# Reading a Binder Interface: A VapC Family Toxin

The target is a type II toxin-antitoxin system VapC family toxin from Planctomycetota.

Target sequence: MIMVVDMSVVLAWYFEEAQTSKALGVLKLIGKNGVLVPELWWCELENGILMGERRARKTPTDSAAFLKLVRALPIETDQTPRRQISDRILDLGRQHQLTAYDATYLELAIRETVPLATFDEALRRSARAMGVSVMPTAG

Starting binder sequence: MTIKEMRELYRAGAFKSAGEAFDSLVEKGVDKQSAAHFAFFYSLGSKELEDDFFEFLEELMEEKERQ

Predicted structure:
Amino acid sequence: MIMVVDMSVVLAWYFEEAQTSKALGVLKLIGKNGVLVPELWWCELENGILMGERRARKTPTDSAAFLKLVRALPIETDQTPRRQISDRILDLGRQHQLTAYDATYLELAIRETVPLATFDEALRRSARAMGVSVMPTAG
Amino acid sequence: MTIKEMRELYRAGAFKSAGEAFDSLVEKGVDKQSAAHFAFFYSLGSKELEDDFFEFLEELMEEKERQ
């Protein structure tokens, strides 16, 4: 079953801010299910890479290797034009007090009827309220 | 390349980086997705999760062979 993965999960992994067991859990879910992402996901990835370099946490060589590995994973990008979903994103943002970025992930998970993986508590709470399965489960 | 050989390379610390691990495995015929999972786990370097990871990797590679 494909799932939507919030960029914060991937970046927490890359910057070693997640526990090793959680990182392995994400790798296994990606391998078994595949990943569906909105186009902004790639922009967030690129921004995370640039911030890591500017804060001297990663080198450009680290960044190139990381991007190569991510591109080899089974990641599908939602091809739905932004204009077609904009009203739904704004409605979700208003309803759940989310940024447009977070609402984009939620809208995709709702529309595709798939789970959402995120560490962001506000997004997790909003997803549960909308009947979206949230990963990892609370534990 | 076999899971046993990949595990031996992991235990030996054979690669200087995750990028090198990925490139080496692909050169040896491992599918890119499996090589990426190996490289990500290689960068984590966990001894405690090694068995869990290689069990998963074996299942993934078997599924890729069926496709």
């Amino acid at each position: 079953m494909i799932m939507v993965v919030d960029m914060s999960v991937v970046l927490a992994w890359y910057f070693e801010e997640a526990q090793t067991s959680k990182a392995l859990g994400v790798l296994k879910l990606i391998g078994k299910n595949g990943v569906l992402v909105p186009e902004l996901w790639w922009c967030e990835l690129e921004n995370g890479i640039l911030m890591g370099e500017r804060r001297a946490r990663k080198t450009p060589t680290d960044s190139a290797a990381f991007l190569k590995l991510v591109r080899a994973l089974p990641i599908e990008t939602d091809q739905t034009p932004r204009r077609q979903i904009s009203d739904r994103i704004l409605d979700l943002g208003r309803q759940h007090q989310l940024t447009a970025y977070d609402a984009t992930y939620l809208e995709l998970a709702i529309r595709e009827t798939v789970p959402l993986a995120t560490f962001d508590e506000a997004l997790r709470r909003s997803a549960r309220a909308m009947g979206v399965s949230v990963m990892p489960t609370a534990g | 390349m076999t899971i046993k050989e990949m595990r031996e390379l992991y235990r030996a610390g054979a690669f200087k980086s995750a990028g090198e691990a990925f490139d080496s495995l692909v050169e040896k015929g491992v599918d890119k997705q499996s090589a990426a999972h190996f490289a990500f786990f290689y960068s984590l370097g966990s001894k405690e999760l090694e068995d869990d990871f290689f069990e998963f990797l074996e299942e993934l590679m078997e599924e890729k062979e069926r496709q």

Every structure and every outcome below comes from a prediction model's view of the interface, not from a laboratory measurement.

## Trial 1: F22K

Binder residue F22 sits on helix 2. What happens when mutation F22K swaps its aromatic ring for a charged chain?

Prediction: F22K is expected to hurt binding badly, so the starting design remains the best design so far. F22 rests against target K68, L69 and A72. With K22, the model no longer places the binder with confidence. A likely reason is charge: lysine brings a positive group towards the target's own K68.

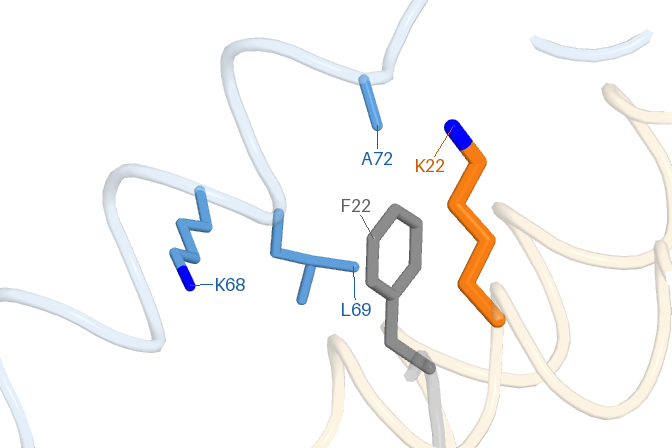
Close-up of F22K, with the old side chain gray, the new one orange and target residues K68, L69 and A72 blue. Only one of the repeated predictions is pictured each time, with dashes for its possible hydrogen bonds; some don't hold up in repeat predictions, and the text doesn't count them.

## Trial 2: F40L

F40 lies on helix 3 of the binder. How does mutation F40L, which trades a ring for a smaller greasy chain, affect binding?

Prediction: F40L is predicted to boost binding, and it is carried forward. F40 touches target W13, L27, F66, L69, V70 and L73; L40 keeps the first four and gives up V70 and L73. The gain despite fewer neighbors suggests that the smaller side chain fits this greasy pocket better.

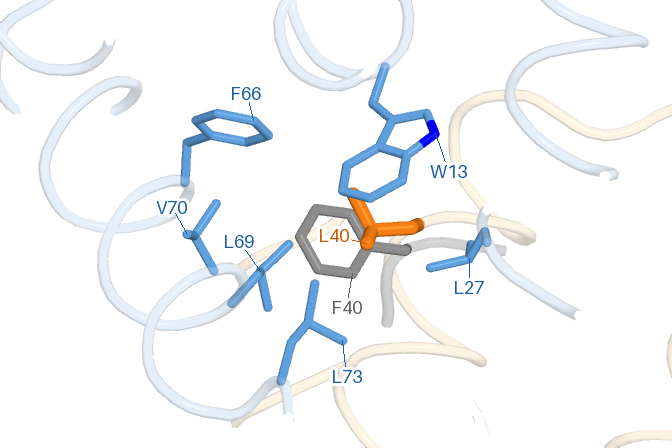
Close-up of F40L beside target residues W13, L27, F66, L69, V70 and L73.

## Trial 3: H37F, Q67R

This trial pairs H37F on helix 3 with Q67R in the binder's tail. What does the pair do?

Prediction: the modelled interaction gets weaker with H37F and Q67R, and neither is kept. H37 touches target L27 and L73, while F37 adds I30 and G31. Residue 67 has no steady contact before or after. The contacts alone don't explain the loss; the bulk of phenylalanine may be a poor fit here.

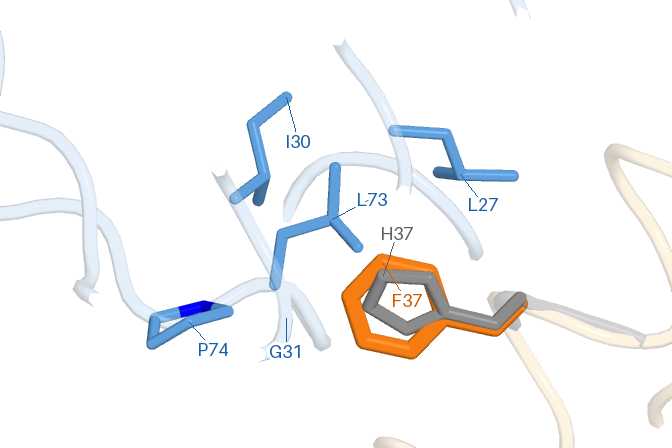
Close-up of H37F beside target residues L27, I30, G31, L73 and P74.

## Trial 4: S43L, L44M

Two neighbors on binder helix 3 change together: S43L and L44M. Is the new pair better or worse than the old one?

Prediction: predicted affinity rises with S43L and L44M, and both join the best design so far. S43 has only a faint contact with target E16, whereas L43 settles against Y14 and F66. M44 keeps W13 and T20 but loses E16 and L24. Leucine's greasy surface plausibly suits the aromatic pair, though the trial cannot divide the credit.

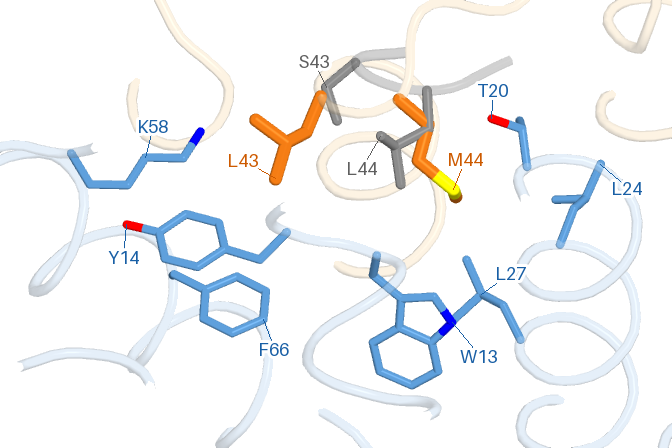
Close-up of S43L and L44M beside target residues W13, Y14, T20, L24, L27, K58 and F66.

## Trial 5: L49M

L49 sits in a binder loop. Does mutation L49M, one greasy chain for another, matter?

Prediction: L49M leaves predicted binding about the same, and the best design so far keeps L49. Leucine touches target T20, S21 and L24; methionine holds S21 and L24 but drops T20. The two side chains are similar in size and greasiness, which may be why little changes.

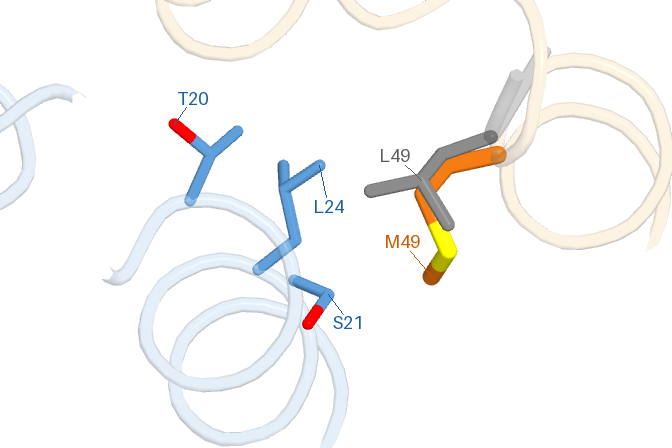
Close-up of L49M beside target residues T20, S21 and L24.

## Trial 6: F22L

Position 22 on helix 2 returns, this time with F22L. Can a greasy chain without a ring do the job of phenylalanine?

Prediction: F22L is predicted to diminish binding sharply, so F22 stays. L22 still meets target K68 and L69 but loses A72. Binder residues K32 and A36 pick up A72 instead, without rescuing the prediction. Leucine is smaller and lacks the aromatic ring, so it probably covers this patch less well.

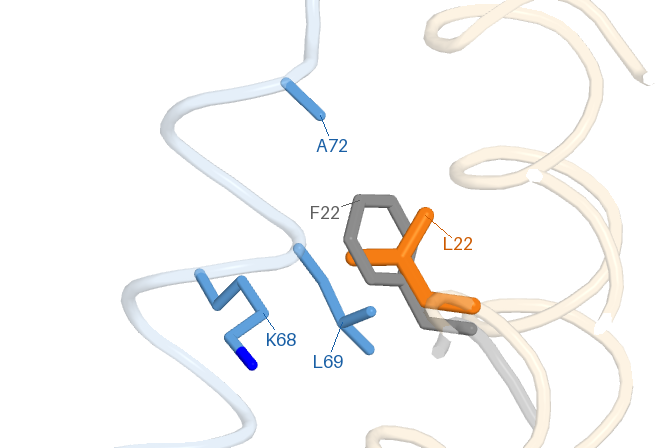
Close-up of F22L beside target residues K68, L69 and A72.

## Trial 7: H37L, L49K

Here H37L on helix 3 comes with L49K in the loop. What is their joint effect?

Prediction: predicted binding is stronger with H37L and L49K, and both are carried forward. L37 keeps target L27 and L73 and adds G31. K49 gives up T20, stays against L24 and gains a hydrogen bond with S21. Greasy leucine beside L27 and polar lysine beside S21 both make chemical sense, but their shares cannot be separated.

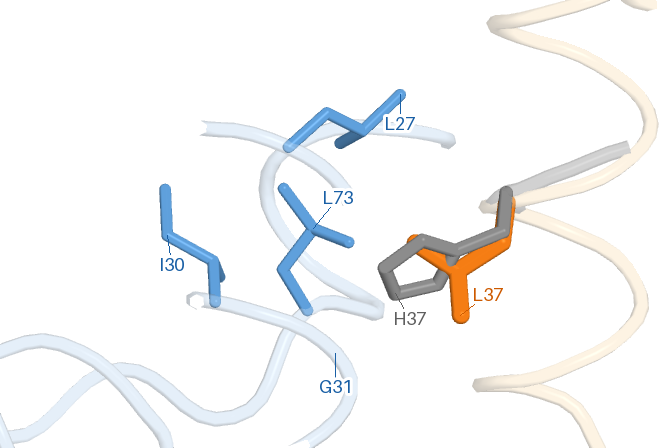
Close-up of H37L beside target residues L27, I30, G31 and L73.

## Trial 8: M44R, S46F

M44R on helix 3 is tested with S46F in the nearby loop. How does the interface respond?

Prediction: M44R and S46F together are expected to hurt by a wide margin, and neither is kept. M44 nestles among target W13, T20, A23 and L24. R44 loses A23 and L24, though its side chain gains a salt bridge with E16 and a hydrogen bond to the backbone of W13. F46 finds only faint contacts. The new polar bonds may not repay the lost greasy ones.

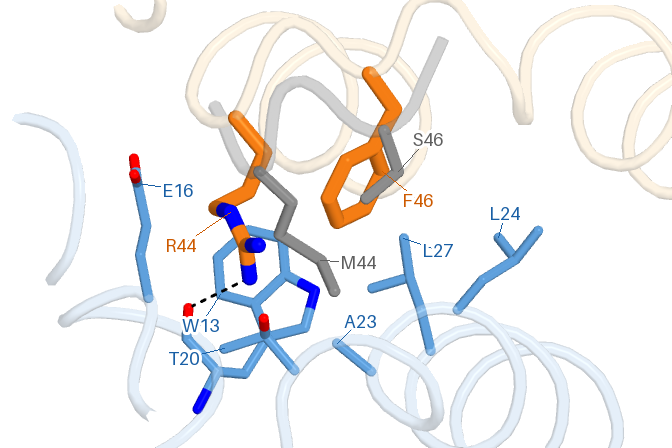
Close-up of M44R and S46F beside target residues W13, E16, T20, A23, L24 and L27.

## Trial 9: D23I, L37H

D23I on helix 2 is combined with L37H on helix 3, which restores the starting residue at 37. Which way does binding go?

Prediction: predicted affinity falls with D23I and L37H, so D23 and L37 remain. D23 forms a salt bridge with target K68; I23 has no steady contact. H37 retains L27 and L73 but loses G31. Isoleucine carries no charge to pair with K68, a plausible part of the cost, but the two effects are not isolated.

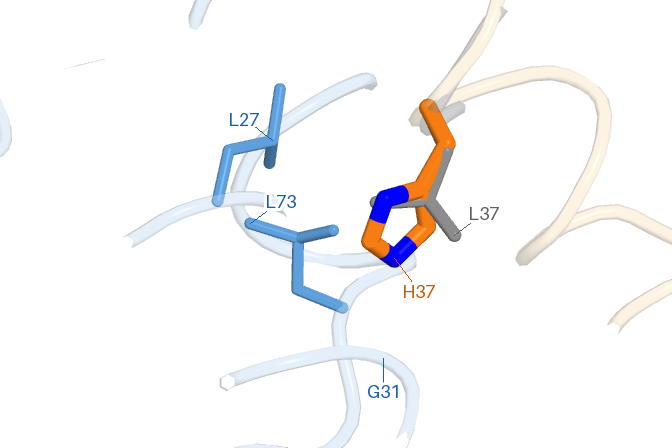
Close-up of L37H beside target residues L27, G31 and L73.

## Trial 10: L43V

L43 on helix 3 is changed alone, by L43V. Does trimming this side chain slightly make a difference?

Prediction: L43V is predicted to weaken binding greatly, and L43 stays. Leucine reaches target Y14 and F66, while valine has no steady contact with the target. Valine is shorter, so it probably falls short of both rings.

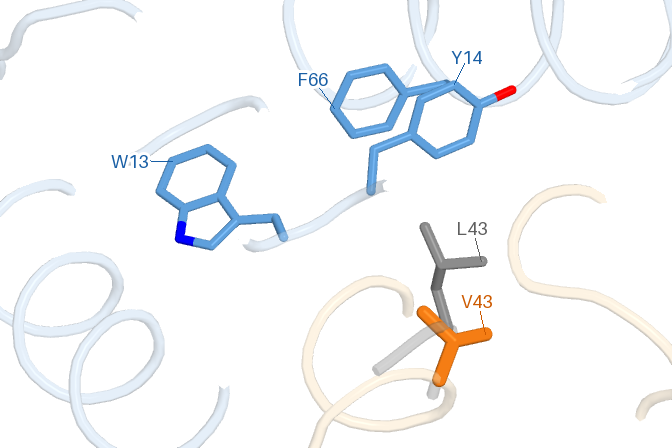
Close-up of L43V beside target residues W13, Y14 and F66.

## Trial 11: D23Y, L60S

D23Y on helix 2 is paired with L60S on helix 4. What becomes of the interface?

Prediction: the modelled interaction gets weaker with D23Y and L60S, and both are dropped. Y23 still lies against target K68, but the salt bridge made by D23 is gone. S60 keeps only a slight touch on G31, where L60 sat firmly. Loss of the negative charge may contribute, as may serine's smaller size.

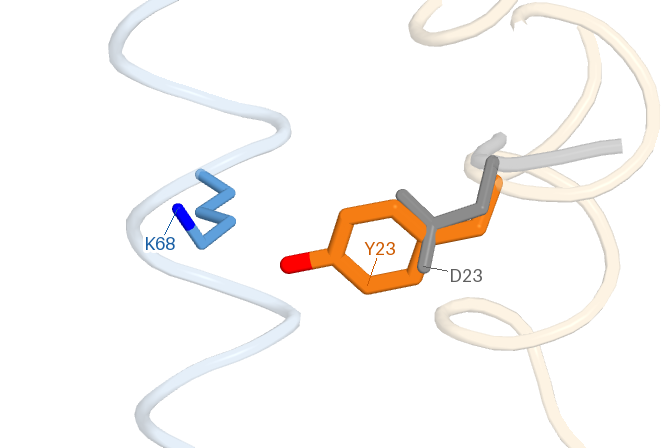
Close-up of D23Y beside target residue K68.

## Trial 12: F41E, F56M

F41E on helix 3 and F56M on helix 4 arrive together. Does the binder tolerate them?

Prediction: F41E and F56M are expected to hurt severely as a pair, so the best design so far is unchanged. F41 rests on target L24, and E41 makes only weak contact with L24 and L27. M56 keeps K28 and adds K32. A charged glutamate is a doubtful partner for greasy leucines, though this trial doesn't isolate it.

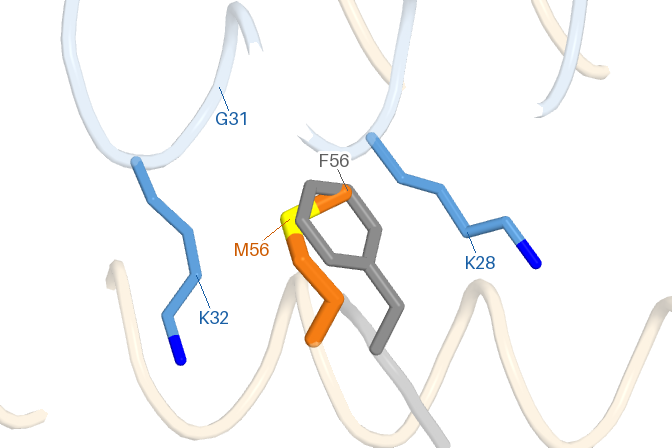
Close-up of F56M beside target residues K28, G31 and K32.

## Trial 13: F22Y

F22Y keeps the ring at position 22 and adds a hydroxyl group. Is that small polar addition felt?

Prediction: predicted binding is essentially unchanged by F22Y, and F22 is retained. Y22 meets the same target residues, K68, L69 and A72. The shared aromatic ring probably explains the similarity.

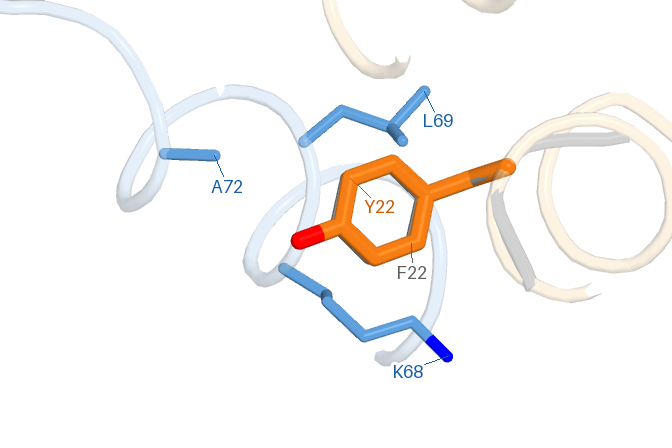
Close-up of F22Y beside target residues K68, L69 and A72.

## Trial 14: L40F, M44I

L40F restores the starting residue at 40, while M44I changes a neighbor on the same helix. What does the pair do?

Prediction: L40F and M44I are predicted to diminish binding strongly, and neither is adopted. F40 gains target V70, but I44 loses T20 and L24. Elsewhere, A36 loses L69, L37 loses L73 and L43 loses F66. The bulkier F40 may disturb its neighbors, but M44I could share the blame.

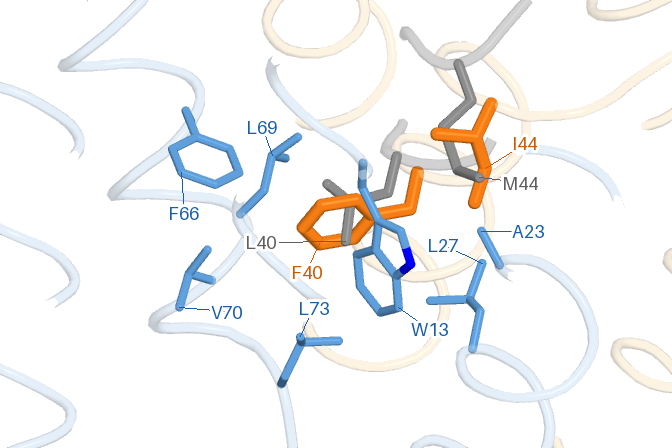
Close-up of L40F and M44I beside target residues W13, A23, L27, F66, L69, V70 and L73.

## Trial 15: L37F, F41Y

Two helix 3 positions change: L37F and F41Y. Is the result stronger or weaker?

Prediction: predicted binding is weaker with L37F and F41Y, so L37 and F41 stay. F37 keeps its target contacts and adds I30 and P74; Y41 still touches L24. However, K49 loses L24 and L60 loses G31. Phenylalanine's extra size may upset the surrounding fit, though F41Y is not ruled out.

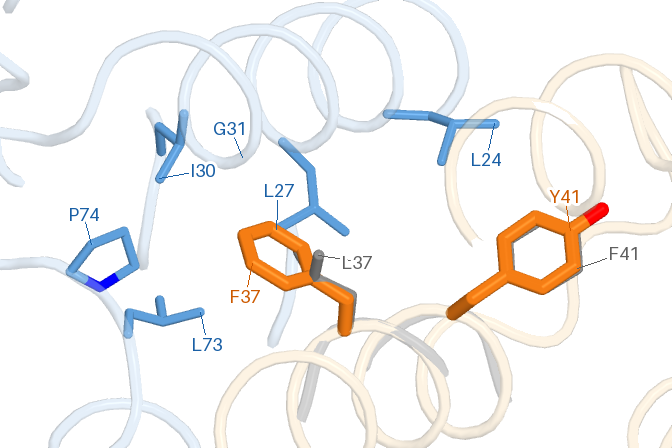
Close-up of L37F and F41Y beside target residues L24, L27, I30, G31, L73 and P74.

## Trial 16: F22W, F56M

F22W puts a larger ring on helix 2, and F56M again alters helix 4. How do they fare?

Prediction: F22W with F56M is expected to hurt by a large amount, and neither is kept. W22 holds target K68 and L69 but loses A72, while M56 keeps K28 and adds K32. Tryptophan may be too large for this spot, but the pairing leaves that uncertain.

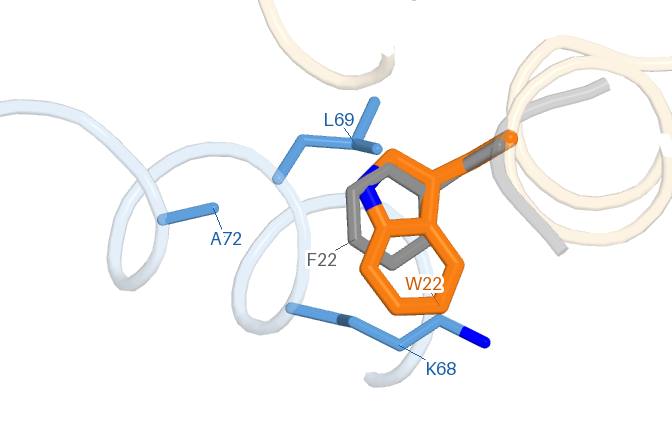
Close-up of F22W beside target residues K68, L69 and A72.

## Trial 17: F22W, L43W

Now F22W is joined by L43W on helix 3. Do two larger rings improve matters?

Prediction: predicted affinity falls with F22W and L43W, and the best design so far stands. W22 again loses target A72. W43 keeps Y14 and F66, adds K58 and D62, and its side chain forms a hydrogen bond to the backbone of Y14. These added contacts don't explain the decline; excess bulk is one possibility.

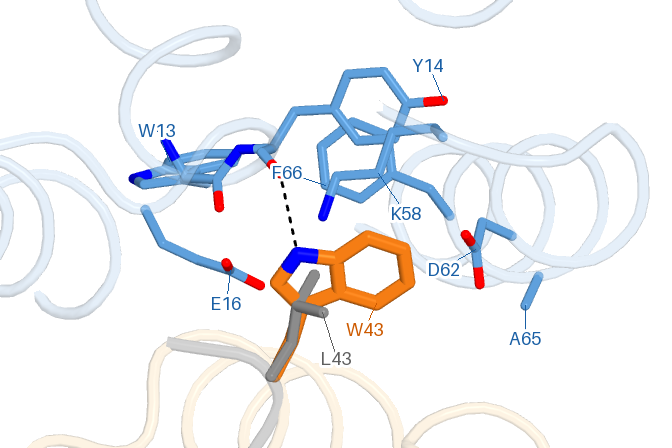
Close-up of L43W beside target residues W13, Y14, E16, K58, D62, A65 and F66.

## Trial 18: K32W, L40A

K32W and L40A both fall on helix 3. What happens when one side chain grows and the other shrinks?

Prediction: the modelled interaction gets far weaker with K32W and L40A, and neither is accepted. L40 touches target W13, L27, F66, L69 and L73, while K32 has only a marginal contact with A72. After the change, the model finds no reliable placement. Alanine is probably too small to fill the space L40 occupied, though K32W may also contribute.

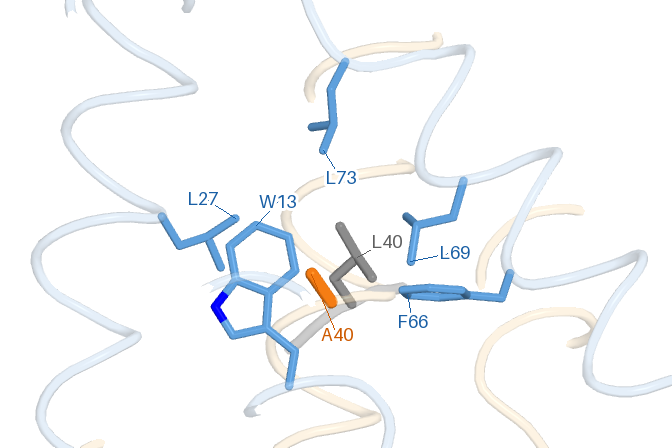
Close-up of L40A beside target residues W13, L27, F66, L69 and L73.

## The Final Design

The overall best carries H37L, F40L, S43L, L44M and L49K, and its predicted binding is much stronger than the starting design's.

Final binder sequence: MTIKEMRELYRAGAFKSAGEAFDSLVEKGVDKQSAALFALFYLMGSKEKEDDFFEFLEELMEEKERQ

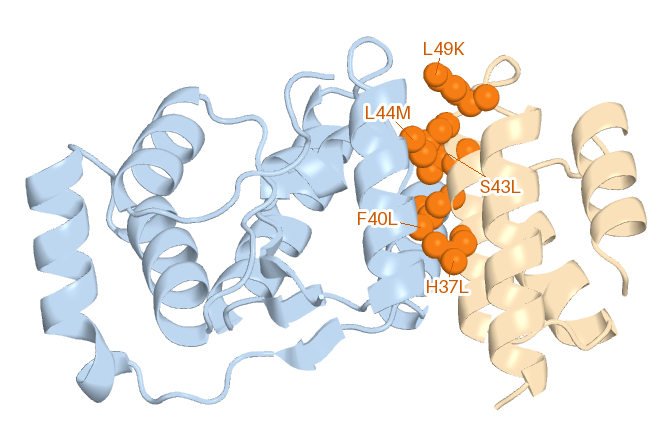
The whole final complex, with the target pale blue, the binder pale orange and the side chains that differ from the start shown as orange spheres.

## What This Target Wants from a Binder

The predictions favor a greasy helix 3 at the center of the interface. Position 40 does best with leucine, facing target W13, L27, F66, L69 and L73; phenylalanine is less favored, and alanine fails alongside K32W. Position 43 favors leucine against Y14 and F66. Valine alone is costly there, and tryptophan fares worse in a paired trial. Position 37 appears to suit leucine near L27, G31 and L73, while phenylalanine sits in weaker designs both times. Methionine at 44 belongs to the best design, and arginine and isoleucine appear only in losing pairs.

On helix 2, position 22 wants a phenylalanine or tyrosine ring over K68, L69 and A72. Lysine and leucine are strongly disfavored, and tryptophan loses in both its pairings. An acidic residue at 23 is a sensible match for K68, though its removal is never tested alone.

At the edge, position 49 accepts leucine or methionine about equally, and lysine, beside S21 and L24, arrives in a winning pair. The predictions advise against placing charge in the greasy center, overfilling it, or trusting extra contacts by themselves: several weaker designs gain some.